# Side-chain swaps in a minibinder against a bacterial dehydrogenase domain

The target is a bacterial D-isomer specific 2-hydroxyacid dehydrogenase NAD-binding domain-containing protein.

Target sequence: MWINNCPPLAKDRNITILGLGALGAASARSLSQIGFKVSGWSNSSKDIENVTTYHKKSDLKKVLNSAQILILLLPDTPKTQNIINTHTLAYLPEGSFLINPGRGSLIDDDALITALLSGQVAGACLDVFRTEPLPKDHPFWNISSVTVTPHIASGTRAVTASKMLVENIIRGEKGLPFLNLVDRKAGY

Starting binder: SDDYTEEELDEIIFEIAMDAAYYFAQKLKEKDRKKALKILMDIAESGKLDKDKFIEYYKFVEEHKNQ

Structure prediction before any mutation:
């Protein structure tokens, strides 16, 4: 009696994943199963069921143009440094959302801050930074559309991180300041 | 160069899924957003990428995003 349907909503929830290594491919498969339309871009050809994949540098603009949600899972290499910058951010749909659980070096921070303040990017969930821990005076702490989530592997951290994310969602709905994550290094 | 254990992959993927789900809740009007966030809290308590619960969430979101 289980009906193997994707919800009809998948066509309006476009995710682009940059980086289709082990984590990127697994993310693409899992996200497509829960109702997202998933595209992926990587440095080599990939074949992932129910995921449209691209691998040419010339495809990068096209794959970003449809990214309502952009997920960064590229490795840290000289070719990937600042791949998210003023120019590539301008390719995104207005009001897109950025999730970076991968590497802080992928993002030009000043470019992202500008895009967040202008509304080109509606919000970001950032687990990684160029300097870790994120300095207390970094502008990301004071941009309401940015969620800073510590992402330290092992144990029950996924459950703990999810509870903190939900709490910040609730605090945002009440007009309360988000929890500062500066002092959470030892909890993960 | 970063190899993930299966547990680490599941944790990261679950967090990504929750982040994406939160983005769509923000598009709802306050009353419906509160209900969507309650569904997300239930998913967060489980800590698992439960396809049926996410489908229920996204059906709720789609039914209410044009109200």
């Amino acid at each position: 009696m289980w009906i193997n349907n994707c919800p009809p909503l998948a066509k309006d929830r476009n995710i682009t994943i940059l980086g289709l290594g082990a984590l990127g491919a697994a993310s693409a498969r899992s996200l497509s199963q829960i109702g997202f339309k998933v595209s992926g871009w990587s440095n080599s050809s990939k074949d992932i069921e129910n995921v449209t994949t691209y691998h040419k540098k010339s495809d990068l603009k096209k794959v970003l143009n449809s990214a309502q949600i952009l997920i960064l899972l590229l490795p840290d290499t000289p070719k990937t440094q600042n791949i998210i910058n003023t120019h590539t951010l301008a390719y995104l749909p207005e009001g897109s959302f950025l999730i970076n659980p991968g590497r802080g070096s992928l993002i030009d921070d000043d470019a992202l801050i500008t895009a967040l303040l202008s509304g080109q990017v509606a919000g970001a969930c950032l687990d990684v930074f160029r300097t870790e821990p994120l300095p207390k005076d970094h502008p990301f702490w004071n941009i309401s559309s940015v969620t800073v989530t510590p992402h330290i592997a092992s144990g029950t951290r996924a459950v703990t991180a999810s509870k903190m994310l939900v709490e910040n969602i609730i605090r945002g709905e009440k007009g309360l300041p988000f929890l500062n994550l500066v002092d959470r290094k030892a909890g993960y | 160069s970063d190899d993930y254990t299966e547990e680490e992959l599941d944790e990261i993927i679950f967090e990504i899924a929750m982040d994406a789900a939160y983005y769509f809740a923000q598009k709802l009007k306050e009353k419906d957003r509160k209900k969507a966030l309650k569904i997300l809290m239930d998913i967060a308590e489980s800590g698992k990428l439960d396809k049926d619960k996410f489908i229920e969430y996204y059906k709720f979101v789609e039914e209410h995003k044009n109200q």

Every structure and binding outcome here comes from computation, not experiment.

## Contacts across the three helices

The first mutant puts tryptophan in place of the binder's Leu9, and tyrosine in place of both Ala44 and Phe54. It is a far poorer predicted binder than the starting design, our incumbent. The original residues meet target Leu23, Ser162 and Ile34, respectively. Added bulk may crowd these sites, but the mutant cannot be placed reliably enough to tell.

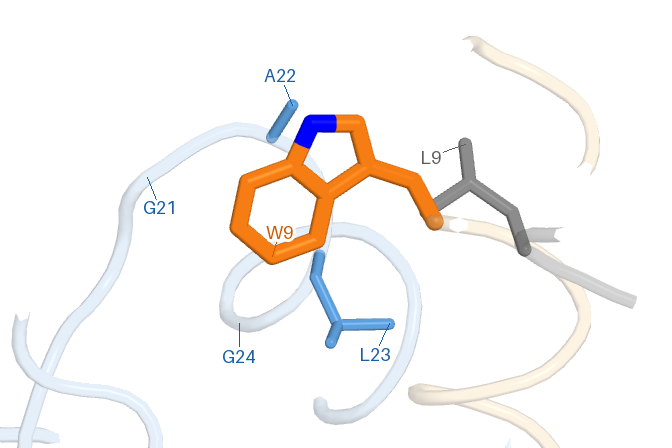
Tryptophan in place of Leu9, overlaid on the earlier pose near target Ala22 and Leu23, with the old side chain gray, the new orange and target residues blue. Here and below, any dashes link polar atoms that lie close in one sampled model; only those that persist from model to model count as bonds in the text.

Next come aspartate in place of Glu15, arginine in place of Tyr22 and proline in place of Leu49. The combination is computed to be unfavorable. Asp15 escapes the like charge of target Asp127 and hydrogen-bonds to Ser162, while Pro49 loses a faint loop contact. Arg22 hydrogen-bonds to target Thr147 but brings charge beside Leu165 and Ile169, a possible cost.

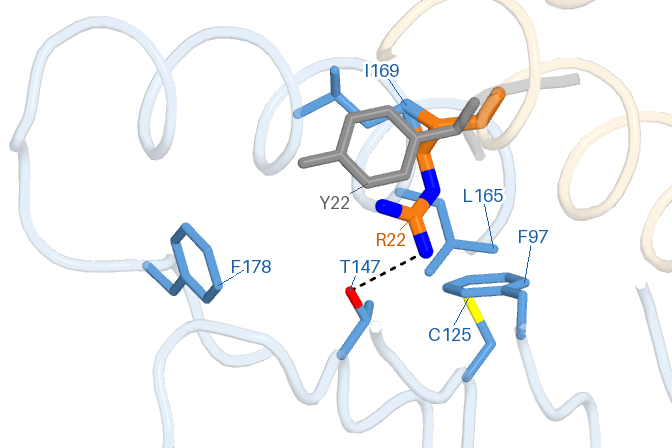
Arginine in place of Tyr22, near target Thr147, Leu165 and Ile169.

With valine in place of Asp19, isoleucine in place of Leu37 and lysine in place of Tyr58, predicted binding is essentially unchanged. Val19 removes a charge near target Asp127 and nestles among Phe97, Ile99, Cys125 and Leu165, while Ile37 keeps the contact with Ile169. Lys58, however, sets a positive charge beside target Arg13, so the effects may cancel.

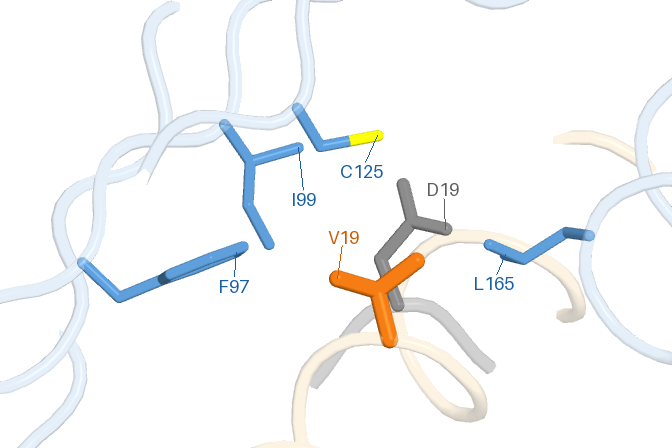
Valine in place of Asp19, among target Phe97, Ile99, Cys125 and Leu165.

## The middle of the first helix

Tyrosine in place of Glu15, with serine in place of Asp19, gives a better predicted binder and a new incumbent. Both old carboxylates lie near target Asp127, so removing them plausibly relieves repulsion. Tyr15 also hydrogen-bonds to target Thr149 and rests its ring against Ala153 and Leu165. Ser19 keeps the contacts with target Ile99 and Cys125, without the charge.

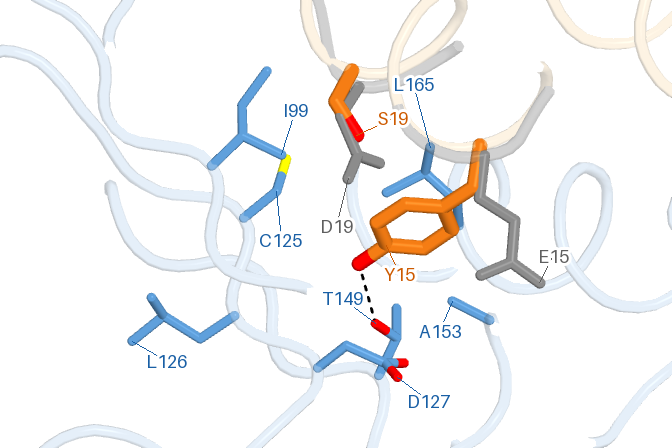
Tyrosine in place of Glu15 and serine in place of Asp19, around target Cys125, Asp127 and Thr149.

The next mutant has lysine in place of Ile13 and arginine in place of Phe14. It is computed to be roughly neutral, and the incumbent stays. Lys13 still lies against target Ala26 and Ser27, whereas Arg14 only grazes Ser162, which the phenylalanine contacts more fully. Both sites seem to tolerate a flexible, charged chain.

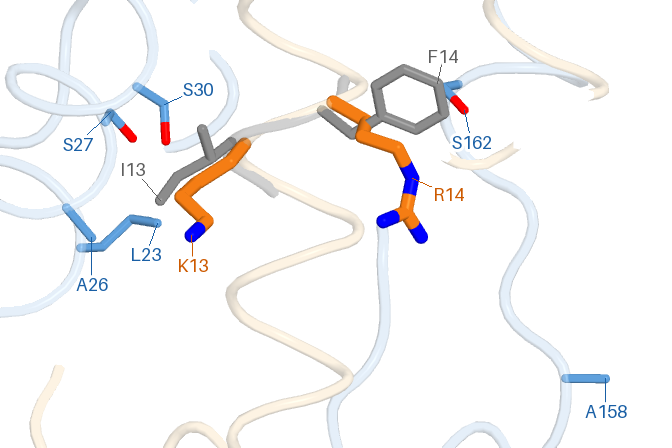
Lysine in place of Ile13 and arginine in place of Phe14, near target Ala26, Ser27 and Ser162.

Tyrosine in place of both Ile13 and Leu40, with valine in place of Leu37, is computed to be strongly unfavorable. Tyr13 trades target Ala26 for Ser30, and Tyr40 stays against Val166. The shorter Val37 retreats from target Ile169 and Ile170, and binder Tyr22 loses its hydrogen bond to target Glu173. Looser packing may explain the drop.

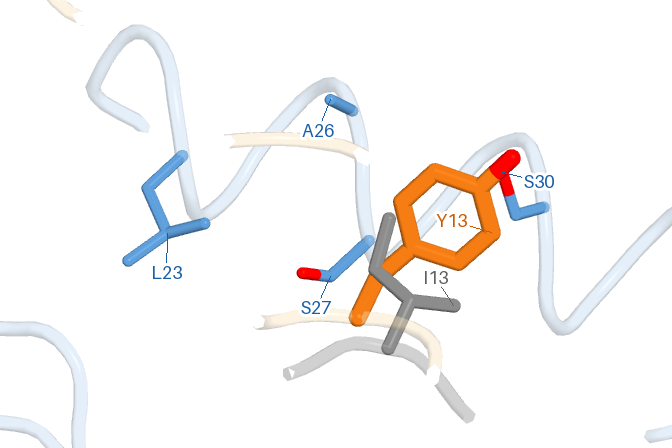
Tyrosine in place of Ile13, beside target Ala26, Ser27 and Ser30.

Phenylalanine in place of Ile13, with lysine in place of Ile16, makes a much poorer predicted binder. No trustworthy pose emerges. Ile16 normally sits among target Leu31, Ile71 and Pro101, where burying a charge should be costly. The ring at binder position 13 may contribute too, since both mutants with an aromatic there fare badly.

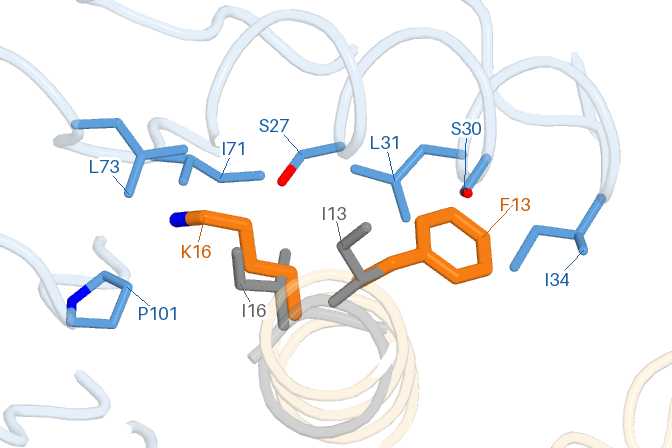
Lysine in place of Ile16 and phenylalanine in place of Ile13, overlaid on the earlier pose near target Ser27, Leu31, Ile71 and Pro101.

## The aromatic end of the first helix

Leucine in place of Ala20, tyrosine in place of Phe24 and asparagine in place of Arg33 leave predicted binding level with the incumbent's. Leu20 extends to target Leu31 and Ile99, and Tyr24 keeps the contacts with Arg13, Phe36 and Ile69. Asn33 gives up a salt bridge to target Glu173, perhaps offsetting the extra packing.

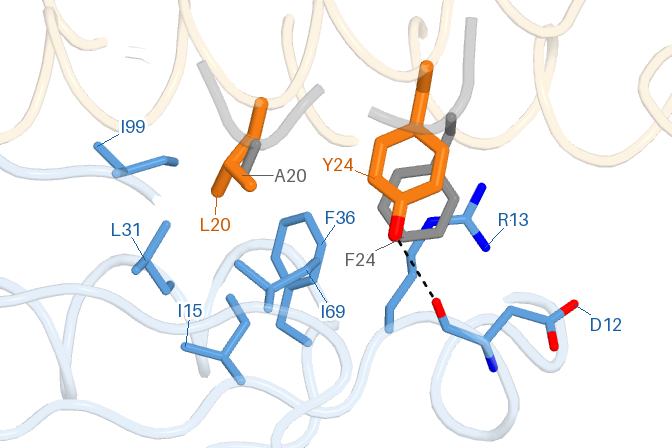
Leucine in place of Ala20 and tyrosine in place of Phe24, near target Arg13, Phe36 and Ile69.

Another mutant carries valine in place of Ile13, phenylalanine in place of Tyr23 and glutamate in place of Phe54. It is computed to be favorable and becomes the incumbent. Val13 retains target Ala26 and Ser27, and Glu54 retains Ile34. Phe23 leaves target Gln68 but stays against Ile69 and Phe97, a nonpolar surface that may suit a ring without a hydroxyl. The contacts alone do not explain the gain.

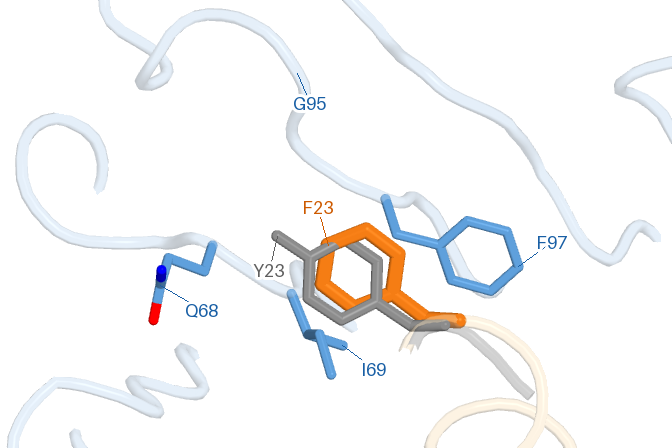
Phenylalanine in place of Tyr23, beside target Gln68, Ile69 and Phe97.

## Around the rim

Asparagine in place of Glu11, with phenylalanine in place of Lys51, yields a better predicted binder, and both swaps carry forward. Asn11 leaves target Ala158 to brush Ala153 and Ser154, while binder Ile12 gains a backbone hydrogen bond to Ala153. Phe51 adds target Ser30 to the lysine's partners, Gln33 and Ile34, plausibly covering that patch better.

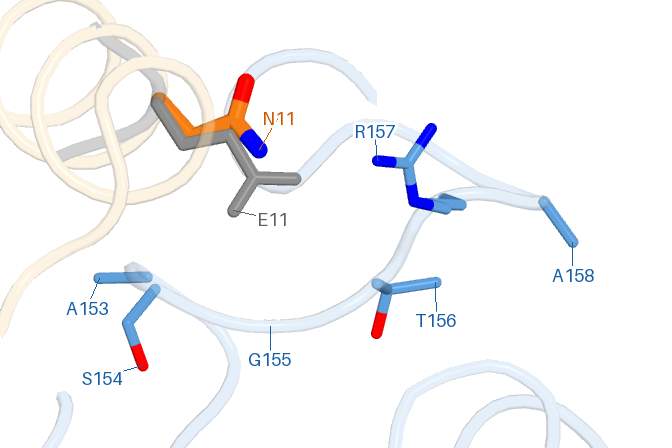
Asparagine in place of Glu11, near target Ala153, Ser154 and Ala158.

Glutamine in place of Asn11, with valine in place of Tyr57, is computed to be highly unfavorable. Gln11 reaches target Ala158, and binder Ile12 loses its backbone hydrogen bond. Neither residue at position 57 touches the target consistently, so any harm there would presumably be indirect, perhaps through the binder's own fold.

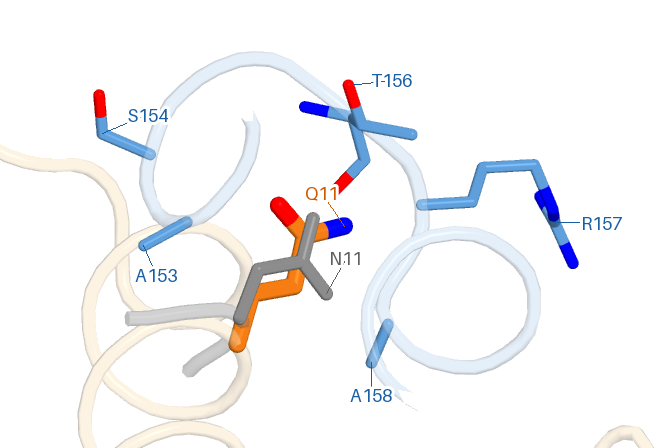
Glutamine in place of Asn11, near target Ala153, Ser154 and Ala158.

With isoleucine in place of Ala17, leucine in place of Ala21 and lysine in place of Tyr58, the mutant is a far poorer predicted binder. The pose moves, and binder Val13 loses target Ala26 and Ser27. Leu21 reaches target Phe36, while Lys58 leaves it and hydrogen-bonds to the Gln33 backbone. Ile17 presses against target Ser30 and Leu31, where alanine makes only light contact, and may wedge the helix away.

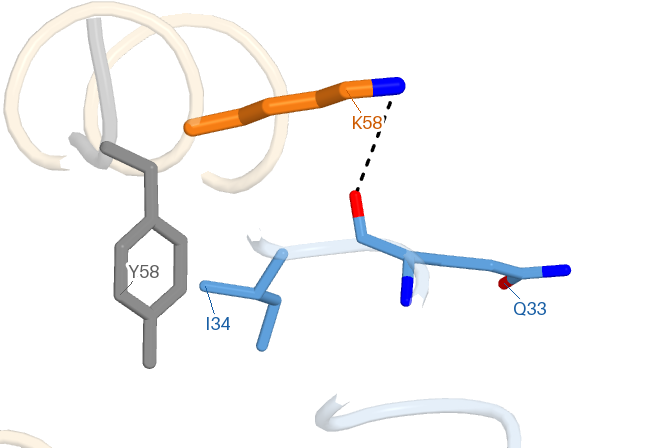
Lysine in place of Tyr58 near target Gln33 and Ile34, with the old binder overlaid on the new pose.

The next mutant combines glutamine in place of both Asn11 and Lys27 with leucine in place of Ala21. Computed to be favorable, it takes over as incumbent. Gln11 meets target Ala158, Leu21 adds nonpolar contact with Phe36, and the previously detached position 27 skims Arg13. Binder Phe23 also reaches target Ile99 and Gly123.

The backbone hydrogen bond from binder Ile12 disappears again, so it seems dispensable. Gln11 and Leu21 each appeared in a much poorer predicted binder, which shifts suspicion onto their companions there: Val57, and Ile17 or Lys58.

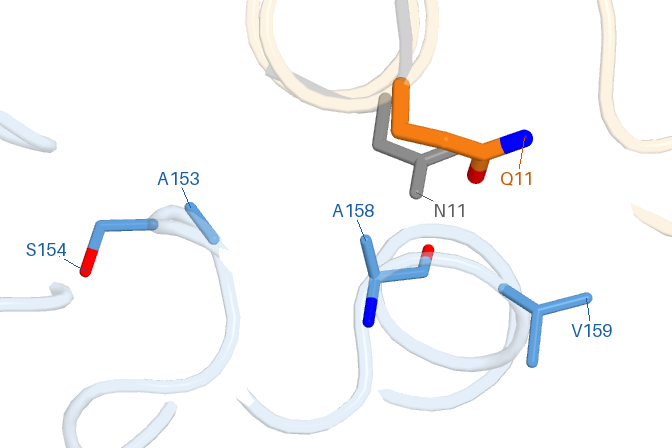
Glutamine in place of Asn11, near target Ala158 and Val159.

Phenylalanine in place of Glu45, with tyrosine in place of Ile55, is computed to be sharply unfavorable. Phe45 forfeits a salt bridge to target Lys163 and makes only glancing contact in return. Tyr55 loosens the isoleucine's hold on target Ile34. Apparently neither ring replaces what it removes.

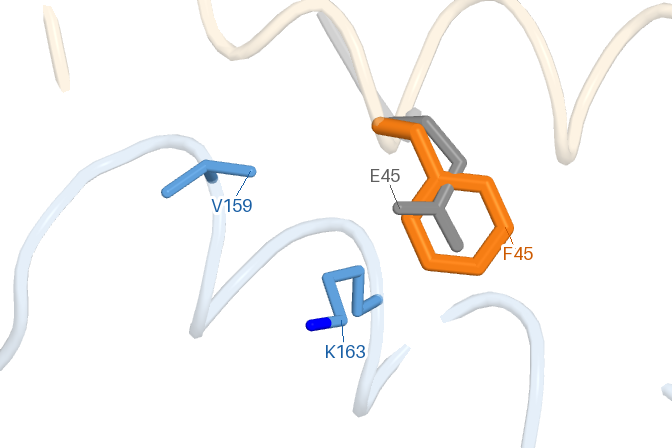
Phenylalanine in place of Glu45, beside target Val159 and Lys163.

Threonine in place of Asp2, with phenylalanine in place of Leu21, produces a much poorer predicted binder. Position 2 has no stable target contact before or after. Phe21 adds target Ile34 to Phe36, but binder Phe23 loses target Ile99 and Gly123, suggesting that the larger ring nudges the helix.

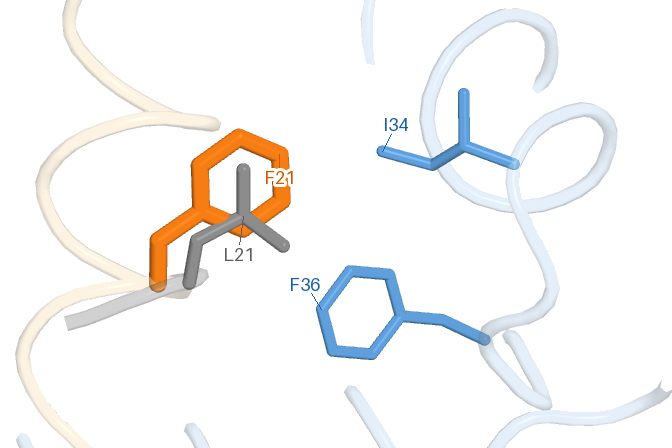
Phenylalanine in place of Leu21, beside target Ile34 and Phe36.

## The interface as a whole

The incumbent carrying Gln11, Leu21 and Gln27 is the best design overall, and a far better predicted binder than the start.

Final binder: SDDYTEEELDQIVFYIAMSALYFFAQQLKEKDRKKALKILMDIAESGKLDFDKEIEYYKFVEEHKNQ

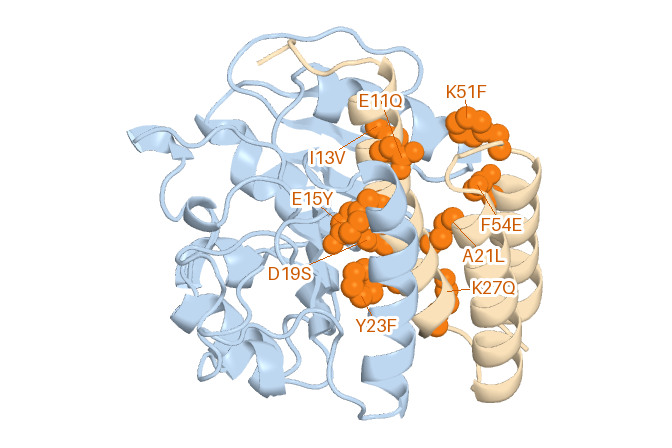
The final complex, with the target pale blue, the binder pale orange and side chains that differ from the start as orange spheres.

Because swaps came in groups, individual preferences remain inferences. The predictions favor a largely nonpolar face on the binder's first helix: compact Val13, Ile16 against target Ile71 and Pro101, Leu21 and Phe24 against target Phe36, and Phe23 over target Phe97 and Ile99. Near target Asp127, they favor uncharged residues, with Tyr15 hydrogen-bonding to target Thr149 and a small serine at position 19. At the edges, they favor Glu45 paired with target Lys163, and Phe51 and Ile55 covering target Ile34.

The predictions argue against a buried charge at binder position 16, added bulk at 17, and aromatic rings at 13, 21, 45 or 55. Tyr57 is also worth keeping, even though it has no lasting contact with the target.